The target is a putative thiamine-phosphate pyrophosphorylase from Bacteroidales.

Target sequence: MLRIAITTHHIHPREPQIITSLLRDGWTYVHLRHPDASLRDIQNIIEAIPQKYHSRIKLHGHFELVHSFNLGGLHLNSRCPTPPVGYSDKLSRSCHTPQELSQATGLEYATLSPVYPSISKPGYLPVLTTDQIISALAEAKVPVVALGGVTPDKESELMHMGFAGYACLGSVWQQFSDK

Starting minibinder sequence: MEKEILEKADSFVVFVLGAMKKNLDELKKLSVEERMEKVMEFIKEIAEEQNFKLNEKKHEEIFKPYVASEDAEKSLRIAMDDFDDIVEELAKLQ

Backbone model:
């Protein structure tokens, strides 16, 4: 399965070392995601990571950096929905509904989120039921990665539902406190 | 972070984003200021329903980026992209 770690909103003081450790430990990709970071901030993080790991780093913003580094690709999202002109290799994209997922083509994978919300309630649904997820996965045209409330211990369950991978944000990063 | 605190914050975000999605047509017609007021109504109602600790100023600051755009639908999509971040920020307030 694809194992993806996504950086939190804030830049960790030791972030390049943490990213290097995750990639050394066999995570397939690290998604370098900092919605408020400058181009220079993102460039500095990448430069501090050993070059041999660059091809397993995906960007959520500042997509022009694919021309400066041998990166793993681009993750299209609501803030940054369009790749640079002429770039069509190793794309992924955020999806939140069965309709978005069914329309996803030409991607290495799509993320579907949230998968594990604590509670769903009739009339308040951004959240898909298990049956809706399984149906959407059966109709998907690209591999689908689970995101939202995901921890590594969920891998077996996610595989049986038909996911091609999973992405973790909070649970992975908590082990690397700034102490 | 305690699992129970994270699960409670997760549920809270699901319900707030769900209320925004359910009322998206109305929210599209409102000014940014009116949208923030409406979303704070959702937040207060849901916090009471779920016994979620409410800090109006801090909750407003956390959700403000997701109502600030002229395009309410795009704002909601950004909030869904940021789901885990929002949950983490709210859990810190508990």
């Amino acid at each position: 399965m694809l194992r993806i770690a996504i950086t939190t909103h804030h830049i960790h003081p030791r972030e390049p070392q943490i990213i290097t450790s995750l990639l050394r430990d066999g995570w397939t990709y690290v998604h370098l995601r900092h919605p408020d970071a400058s181009l220079r901030d993102i460039q500095n993080i990448i430069e501090a990571i050993p070059q041999k790991y660059h091809s397993r780093i995906k960007l959520h913003g500042h997509f022009e950096l694919v021309h400066s580094f041998n990166l793993g690709g681009l993750h299209l999202n609501s803030r940054c929905p369009t790749p640079p002109v002429g770039y069509s290799d190793k794309l992924s994209r955020s999806c939140h509904t069965p309709q978005e997922l069914s329309q996803a083509t030409g991607l290495e994978y799509a993320t579907l989120s949230p998968v594990y919300p604590s509670i769903s309630k009739p009339g308040y649904l951004p959240v898909l039921t298990t049956d809706q997820i399984i149906s959407a996965l059966a109709e998907a045209k690209v591999p689908v990665v689970a995101l939202g409330g995901v921890t590594p211990d969920k891998e077996s369950e996610l595989m049986h539902m038909g996911f091609a991978g999973y992405a973790c944000l909070g649970s992975v990063w908590q082990q690397f406190s700034d102490k | 972070m305690e699992k129970e605190i994270l699960e409670k914050a997760d549920s809270f975000v699901v319900f707030v984003l769900g209320a925004m999605k359910k009322n998206l047509d109305e929210l599209k017609k409102l000014s940014v200021e009116e949208r923030m007021e409406k979303v704070m109504e959702f937040i207060k109602e849901i916090a009471e329903e779920q016994n979620f600790k409410l800090n109006e100023k801090k909750h407003e600051e956390i959700f403000k980026p997701y109502v600030a755009s002229e395009d309410a639908e795009k704002s909601l999509r950004i909030a869904m992209d940021d789901f885990d971040d929002i949950v983490e920020e709210l859990a810190k307030l508990q």

All structures here are predictions, and every effect on binding is computed from them rather than measured.

## Step 1: Met1His, Gly18Phe and Asp81Lys

Together, the binder mutations Met1His, Gly18Phe and Asp81Lys are predicted to impair binding. The variant cannot be placed reliably on the target, so only the old contacts offer clues. Binder Asp81 hydrogen-bonds to target Ser78 and His96, and lysine would put a longer, oppositely charged side chain there. Gly18 lies beside the target's Tyr124–Pro126 loop segment, where a ring may not fit, while Met1 makes no lasting contact. The starting sequence remains the working design.

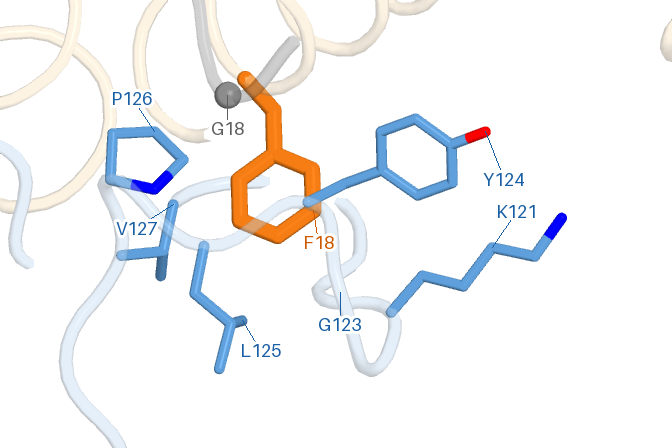
Gly18Phe is overlaid on the earlier pose near target Tyr124, Leu125 and Pro126, with the old residue gray, the new one orange and the target's residues blue. Throughout, dashed lines are the polar contacts of just the one model drawn; only those that persist from model to model count as bonds in the text.

## Step 2: Lys21Glu and Asp85Ser

With Lys21Glu and Asp85Ser, predicted affinity is about the same. Serine gives up Asp85's salt bridge to target Arg33 and its hydrogen bond to the backbone of target His9. Meanwhile, Glu21 settles against target Pro126, and binder Asp10 trades its contacts with target Pro117 and Ser118 for a salt bridge to Lys121. Gains and losses may cancel, and neither mutation is kept.

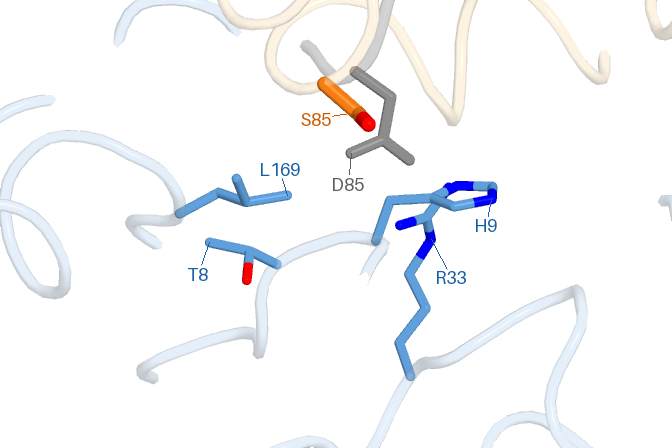
Asp85Ser is shown with target Thr8, His9, Arg33 and Leu169.

## Step 3: Lys74Gly

Lys74Gly is predicted to be harmless but brings no clear gain. Lysine and glycine both only graze target Ser78, which suggests that this side chain contributes little. Binder Asp81 picks up a hydrogen bond to target Ser94, yet the working design stays as it is.

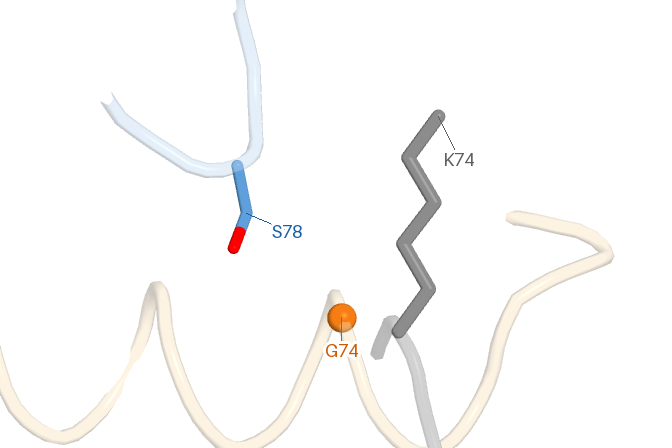
Lys74Gly appears beside target Ser78.

## Step 4: Ala19Ile, Glu49Asp and Asp81Asn

A variant carrying Ala19Ile, Glu49Asp and Asp81Asn is predicted to bind more weakly and is set aside. Its placement is uncertain. Of the replaced residues, only Asp81 steadily contacts the target, so its charge may matter near target Ser78 and His96. The other mutations could also be responsible, perhaps by disturbing the binder's own helices.

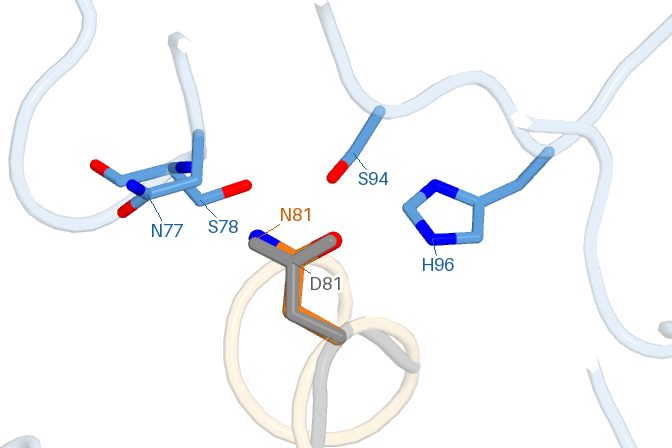
Asp81Asn is laid onto the earlier pose among target Asn77, Ser78, Ser94 and His96.

## Step 5: Gly18Met, Met80Val and Asp84Gln

Combining Gly18Met, Met80Val and Asp84Gln is expected to reduce affinity, and no dependable complex emerges. In the working design, Met80 rests against target His96 and Pro126, and Asp84 against target Leu169. Valine may lack methionine's reach, and a long side chain at binder position 18 may crowd the neighboring target loop. These effects cannot be separated, and all three mutations are dropped.

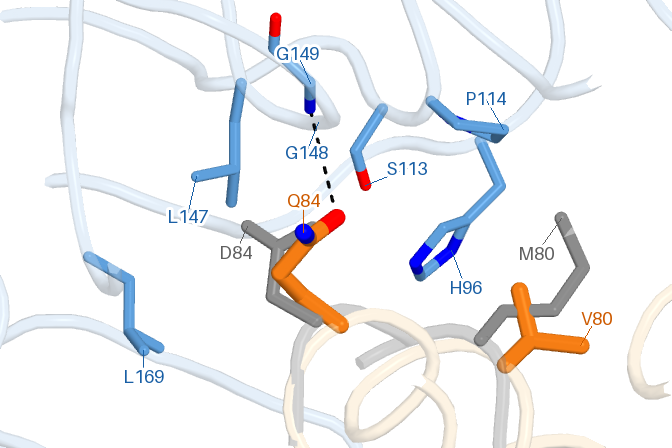
Met80Val and Asp84Gln are shown with target His96, Pro114, Gly148 and Leu169.

## Step 6: Phe15Asn and Phe83Asn

Phe15Asn and Phe83Asn together are predicted to improve binding greatly. Phe15 lay against target Ile119, Lys121 and Tyr124, whereas Asn15 only brushes Tyr124 and Leu125. Asn83 retains the old contact with target Pro114. Elsewhere, binder Lys21 now meets target Val127 and hydrogen-bonds to its backbone, Met80 shifts from target Pro126 to Pro114, and Asp10 lets go of target Ser118.

Removing bulky rings may let the helices sit better against the target's loops, though neither mutation can be credited alone. This variant becomes the working design.

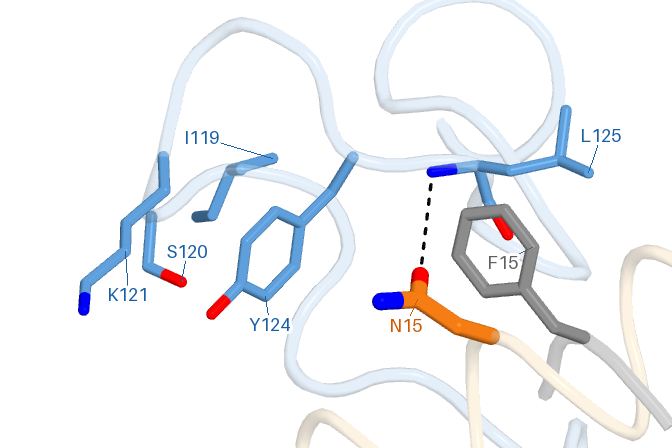
Phe15Asn is shown near target Ile119, Lys121, Tyr124 and Leu125.

## Step 7: Gly18Ser

Predicted affinity is lower with Gly18Ser. Glycine makes only glancing contact with target Leu125, Pro126 and Val127. Serine presses on Leu125, and binder Asp81 loses a hydrogen bond to target Ser94. Even a small side chain here may nudge the binder out of position, so an added contact need not be a gain. Glycine stays.

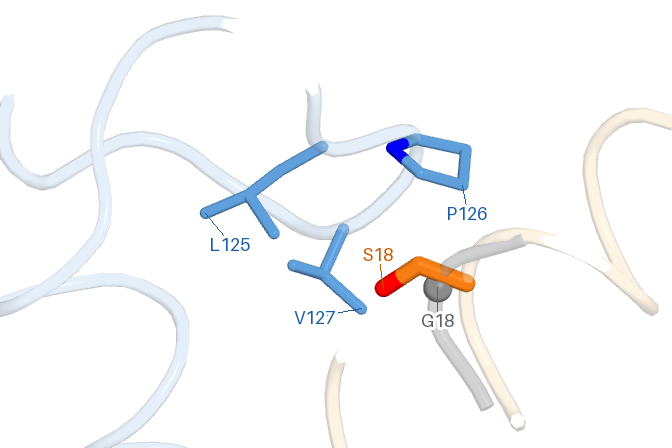
Gly18Ser faces target Leu125, Pro126 and Val127.

## Step 8: Leu17Val, Lys21Ala and Tyr66Pro

The set Leu17Val, Lys21Ala and Tyr66Pro is predicted to be very harmful, and it yields no trustworthy binding geometry. Alanine cannot reproduce Lys21's hydrogen bond to the backbone of target Val127. Binder Leu17 and Tyr66 hardly reach the target, but position 66 is in helix 3, where proline would interrupt backbone hydrogen bonding and could distort the fold. None of these is carried forward.

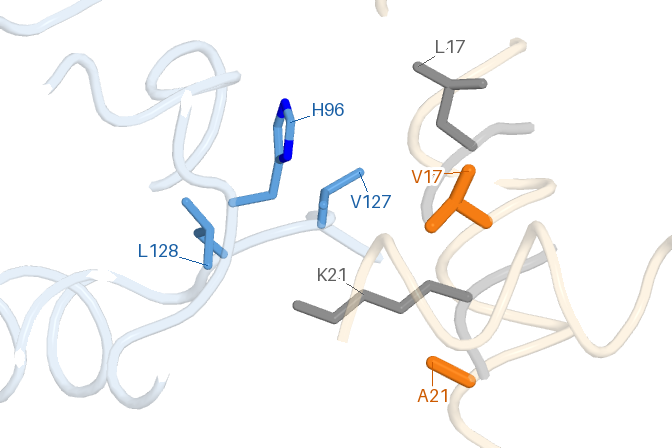
Lys21Ala and Leu17Val are superimposed on the earlier pose near target His96, Val127 and Leu128.

## Step 9: Gly18Arg

Gly18Arg is expected to reduce affinity sharply. Like serine, arginine leans on target Leu125, which glycine only skims. This time binder Lys21 loses both its packing and its hydrogen bond at target Val127. The two single mutations suggest that helix 1 needs to approach this loop closely, and the working design keeps Gly18.

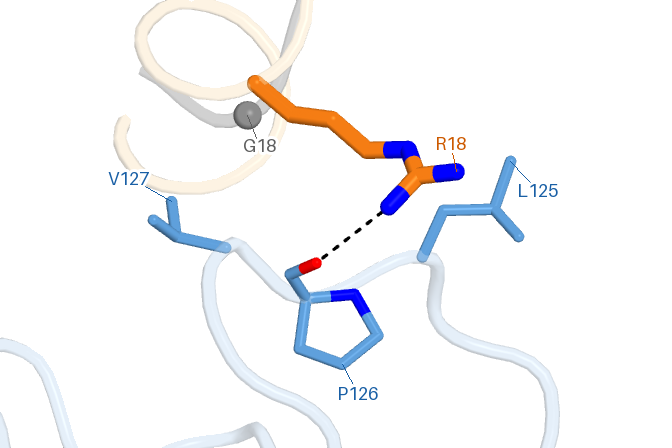
Gly18Arg is drawn beside target Leu125, Pro126 and Val127.

## Step 10: Lys21Ile, Gln50Ala and Asn83Ser

With Lys21Ile, Gln50Ala and Asn83Ser, the binder is predicted to bind more tightly. Ile21 gives up lysine's hydrogen bond but still packs against target Val127, a natural partner for a nonpolar side chain. Gln50 scarcely met target Tyr124, while Ala50 hydrogen-bonds to it through the binder backbone. Ser83 eases away from target Pro114, which binder Val14 now contacts. Any of these changes could contribute, and all three mutations enter the working design.

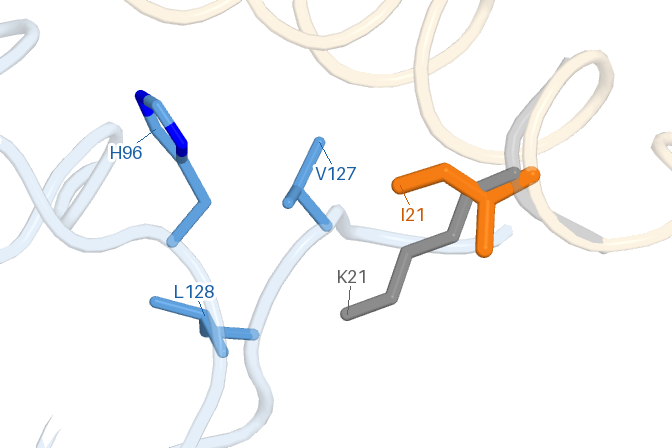
Lys21Ile is shown with target His96, Val127 and Leu128.

## Step 11: Asn15Leu and Gly18Phe

Pairing Asn15Leu with Gly18Phe is predicted to impair binding severely. In the working design, Asn15 now lies against target Tyr124 and hydrogen-bonds to the backbone of Leu125. Leucine preserves the packing, but its side chain cannot form that bond. Phe18 meets target Leu125, while binder Lys22 loses that contact and Val14 parts from target Pro114 and Pro126. Both the missing bond and crowding are plausible causes, and the pair is discarded.

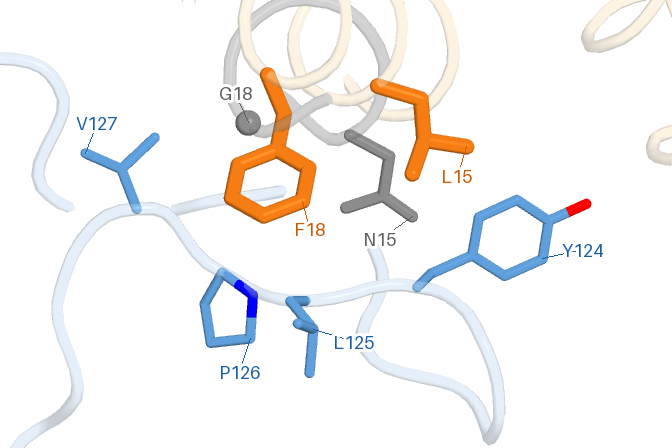
Gly18Phe and Asn15Leu appear along target Tyr124 to Val127.

## Step 12: Asp10Asn

Asp10Asn is predicted to be helpful. Aspartate sits loosely near target Tyr116, Pro117 and Gly149, whereas asparagine hydrogen-bonds to the Tyr116 backbone. The two side chains are similar in size, but the amide can donate a hydrogen bond to a backbone carbonyl, which a charged carboxylate cannot. That probably explains the gain, even though binder Glu49 loses contact with target Tyr124. Asn10 joins the working design.

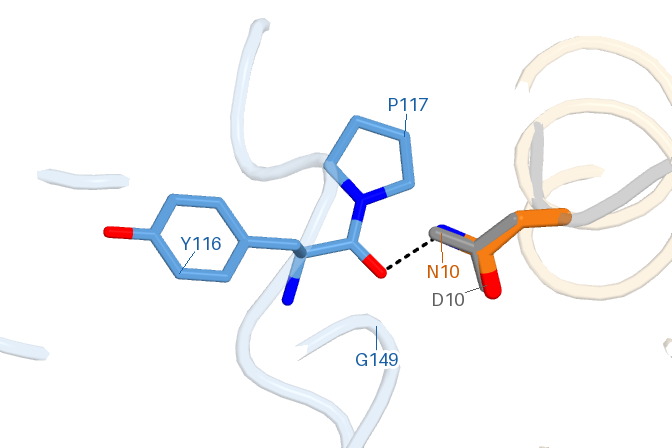
Asp10Asn is shown next to target Tyr116, Pro117 and Gly149.

## Step 13: Gly18Ala and Asp84Ile

Predicted affinity is much lower after Gly18Ala and Asp84Ile. In the working design, Asp84 nestles against target Gly148 and Leu169 and hydrogen-bonds to the Gly149 backbone. Isoleucine contacts target Ile6 and Leu169 but forfeits that bond, while Ala18 bears on target Leu125. Other hydrogen bonds rearrange, and binder Val14 and Met80 lose their respective contacts with target Pro126 and Pro114. Either mutation could be unseating the binder, and neither is retained.

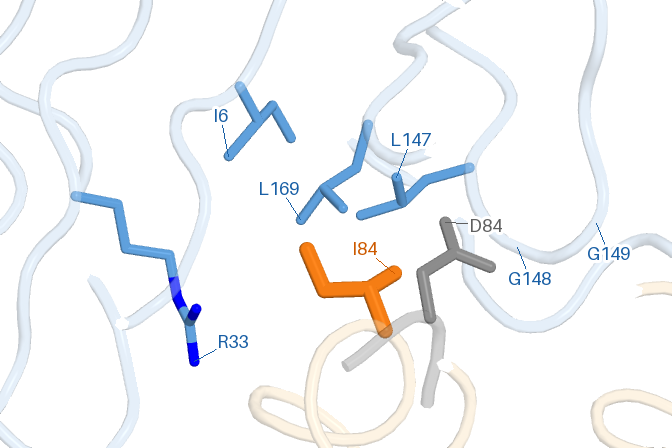
Asp84Ile is drawn among target Ile6, Gly148, Gly149 and Leu169.

## Step 14: Asn10His and Asp84Leu

The variant with Asn10His and Asp84Leu is predicted to bind far more weakly. His10 exchanges the bond to target Tyr116 for one to the Gly149 backbone and rests against Pro117 and Gly148. Leu84 contacts target Leu147 and Leu169 but lacks aspartate's bond to Gly149. The changes elsewhere match those of step 13, which points to the shared loss of Asp84 without proving it the cause. The working design is unchanged.

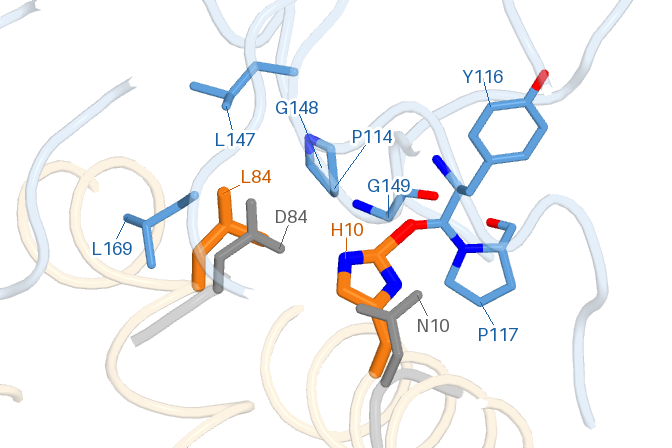
Asp84Leu and Asn10His are shown with target Tyr116, Pro117, Leu147, Gly149 and Leu169.

## Step 15: Met80Ile, Asp81Leu and Asp84Tyr

Introducing Met80Ile, Asp81Leu and Asp84Tyr is expected to reduce affinity greatly, and the variant has no reliable position on the target. Leucine cannot make Asp81's hydrogen bonds to target Ser94 and His96. Tyrosine may be too large for Asp84's place beside target Gly148 and Gly149, and branched isoleucine may fit target His96 and Pro114 less well than flexible methionine. The set is not adopted.

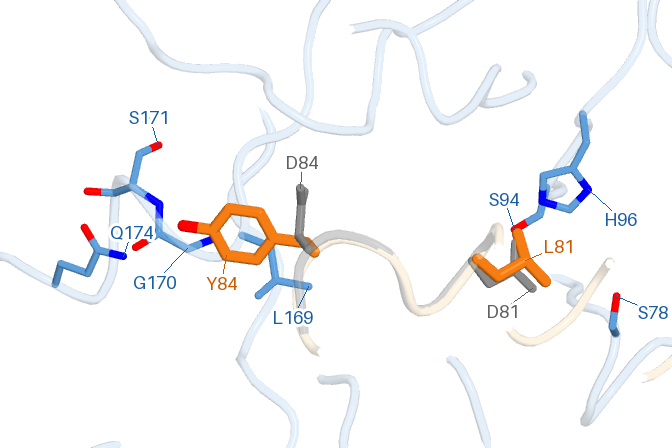
Asp81Leu and Asp84Tyr are overlaid on the earlier pose near target Ser78, Ser94, His96 and Leu169.

## Step 16: Lys22Thr

On its own, Lys22Thr is predicted to be harmful. Lys22 lies against target Leu125, probably using the long hydrocarbon part of its side chain, and the shorter threonine hardly reaches that far. A charged residue can thus supply useful nonpolar contact. Lysine stays in the working design.

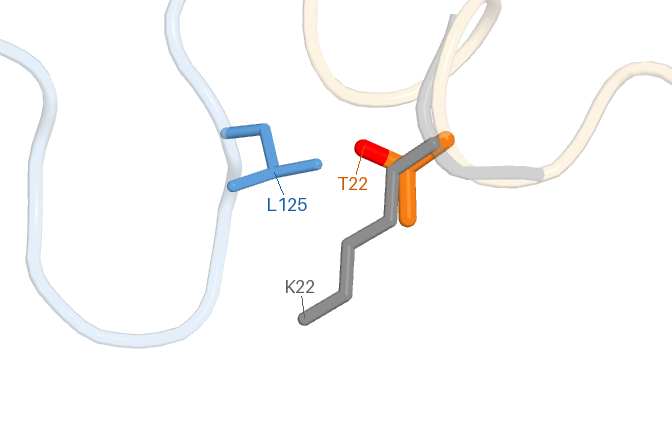
Lys22Thr appears beside target Leu125.

## Step 17: Val14Ala

Val14Ala is predicted to impair binding substantially. Valine fits among target Pro114, Pro117 and Pro126, whereas alanine holds on to Pro117 alone. Binder Asp85 also loses contact with target Leu169. Valine's branched side chain appears to fill a hydrophobic space between the proline rings, and it is retained.

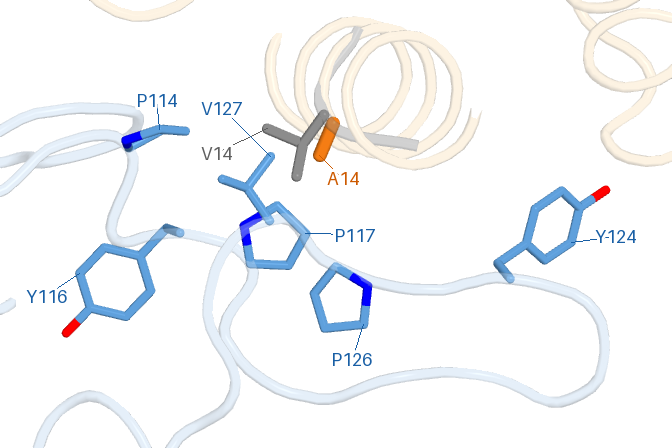
Val14Ala is shown among target Pro114, Pro117 and Pro126.

## The resulting design

The best design of the series is the working design from step 12. It differs from the start by Asp10Asn, Phe15Asn, Lys21Ile, Gln50Ala and Phe83Ser. Its predicted affinity is much higher than that of the starting sequence, and its interface is modelled with confidence.

Final sequence: MEKEILEKANSFVVNVLGAMIKNLDELKKLSVEERMEKVMEFIKEIAEEANFKLNEKKHEEIFKPYVASEDAEKSLRIAMDDSDDIVEELAKLQ

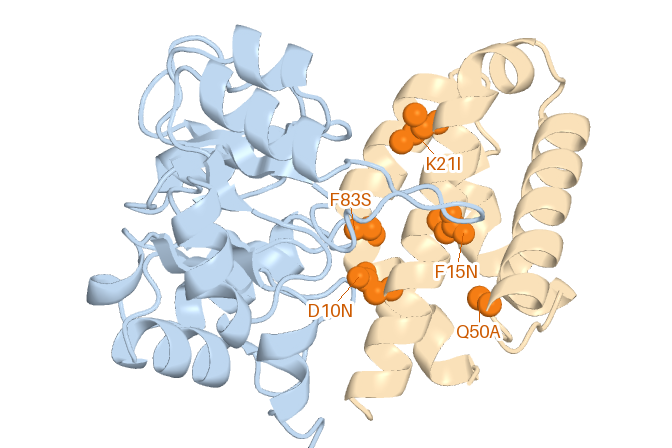
The whole final complex is shown with the target pale blue, the binder pale orange and the side chains that differ from the start as orange spheres.

## What this target wants from a binder

Along binder helix 1, the predictions favor a close fit to the target's proline-rich loop. Val14 supplies a compact hydrophobic group between target Pro114, Pro117 and Pro126. Ile21 covers target Val127, and the long side chain of Lys22 reaches target Leu125. Neutral amides suit binder positions 10 and 15, where they hydrogen-bond to the target backbone at Tyr116 and Leu125, respectively. Position 18 does best as glycine, since every variant with a side chain there has lower predicted affinity.

Along helix 4, the favored surface is largely acidic. Asp81 hydrogen-bonds to target Ser94 and His96, and Asp84 to the backbone of target Gly149. Asp82 forms salt bridges with target Arg33 and Arg79. Asp85 also pairs with target Arg33, although serine is tolerated there alongside Lys21Glu. Nonpolar contact comes from Ile78 against target Ser78 and Arg79, and from Met80 against target His96 and Pro114. Support for binder positions 80, 81 and 84 comes from combined mutations, and that for 78 and 82 from modelled contacts alone.

The predictions argue against adding bulk at binder position 18, shortening Val14 or Lys22, and replacing Asp81 or Asp84. They also favor small polar residues over the pair of phenylalanines at positions 15 and 83, and they give reason for caution with proline inside a helix.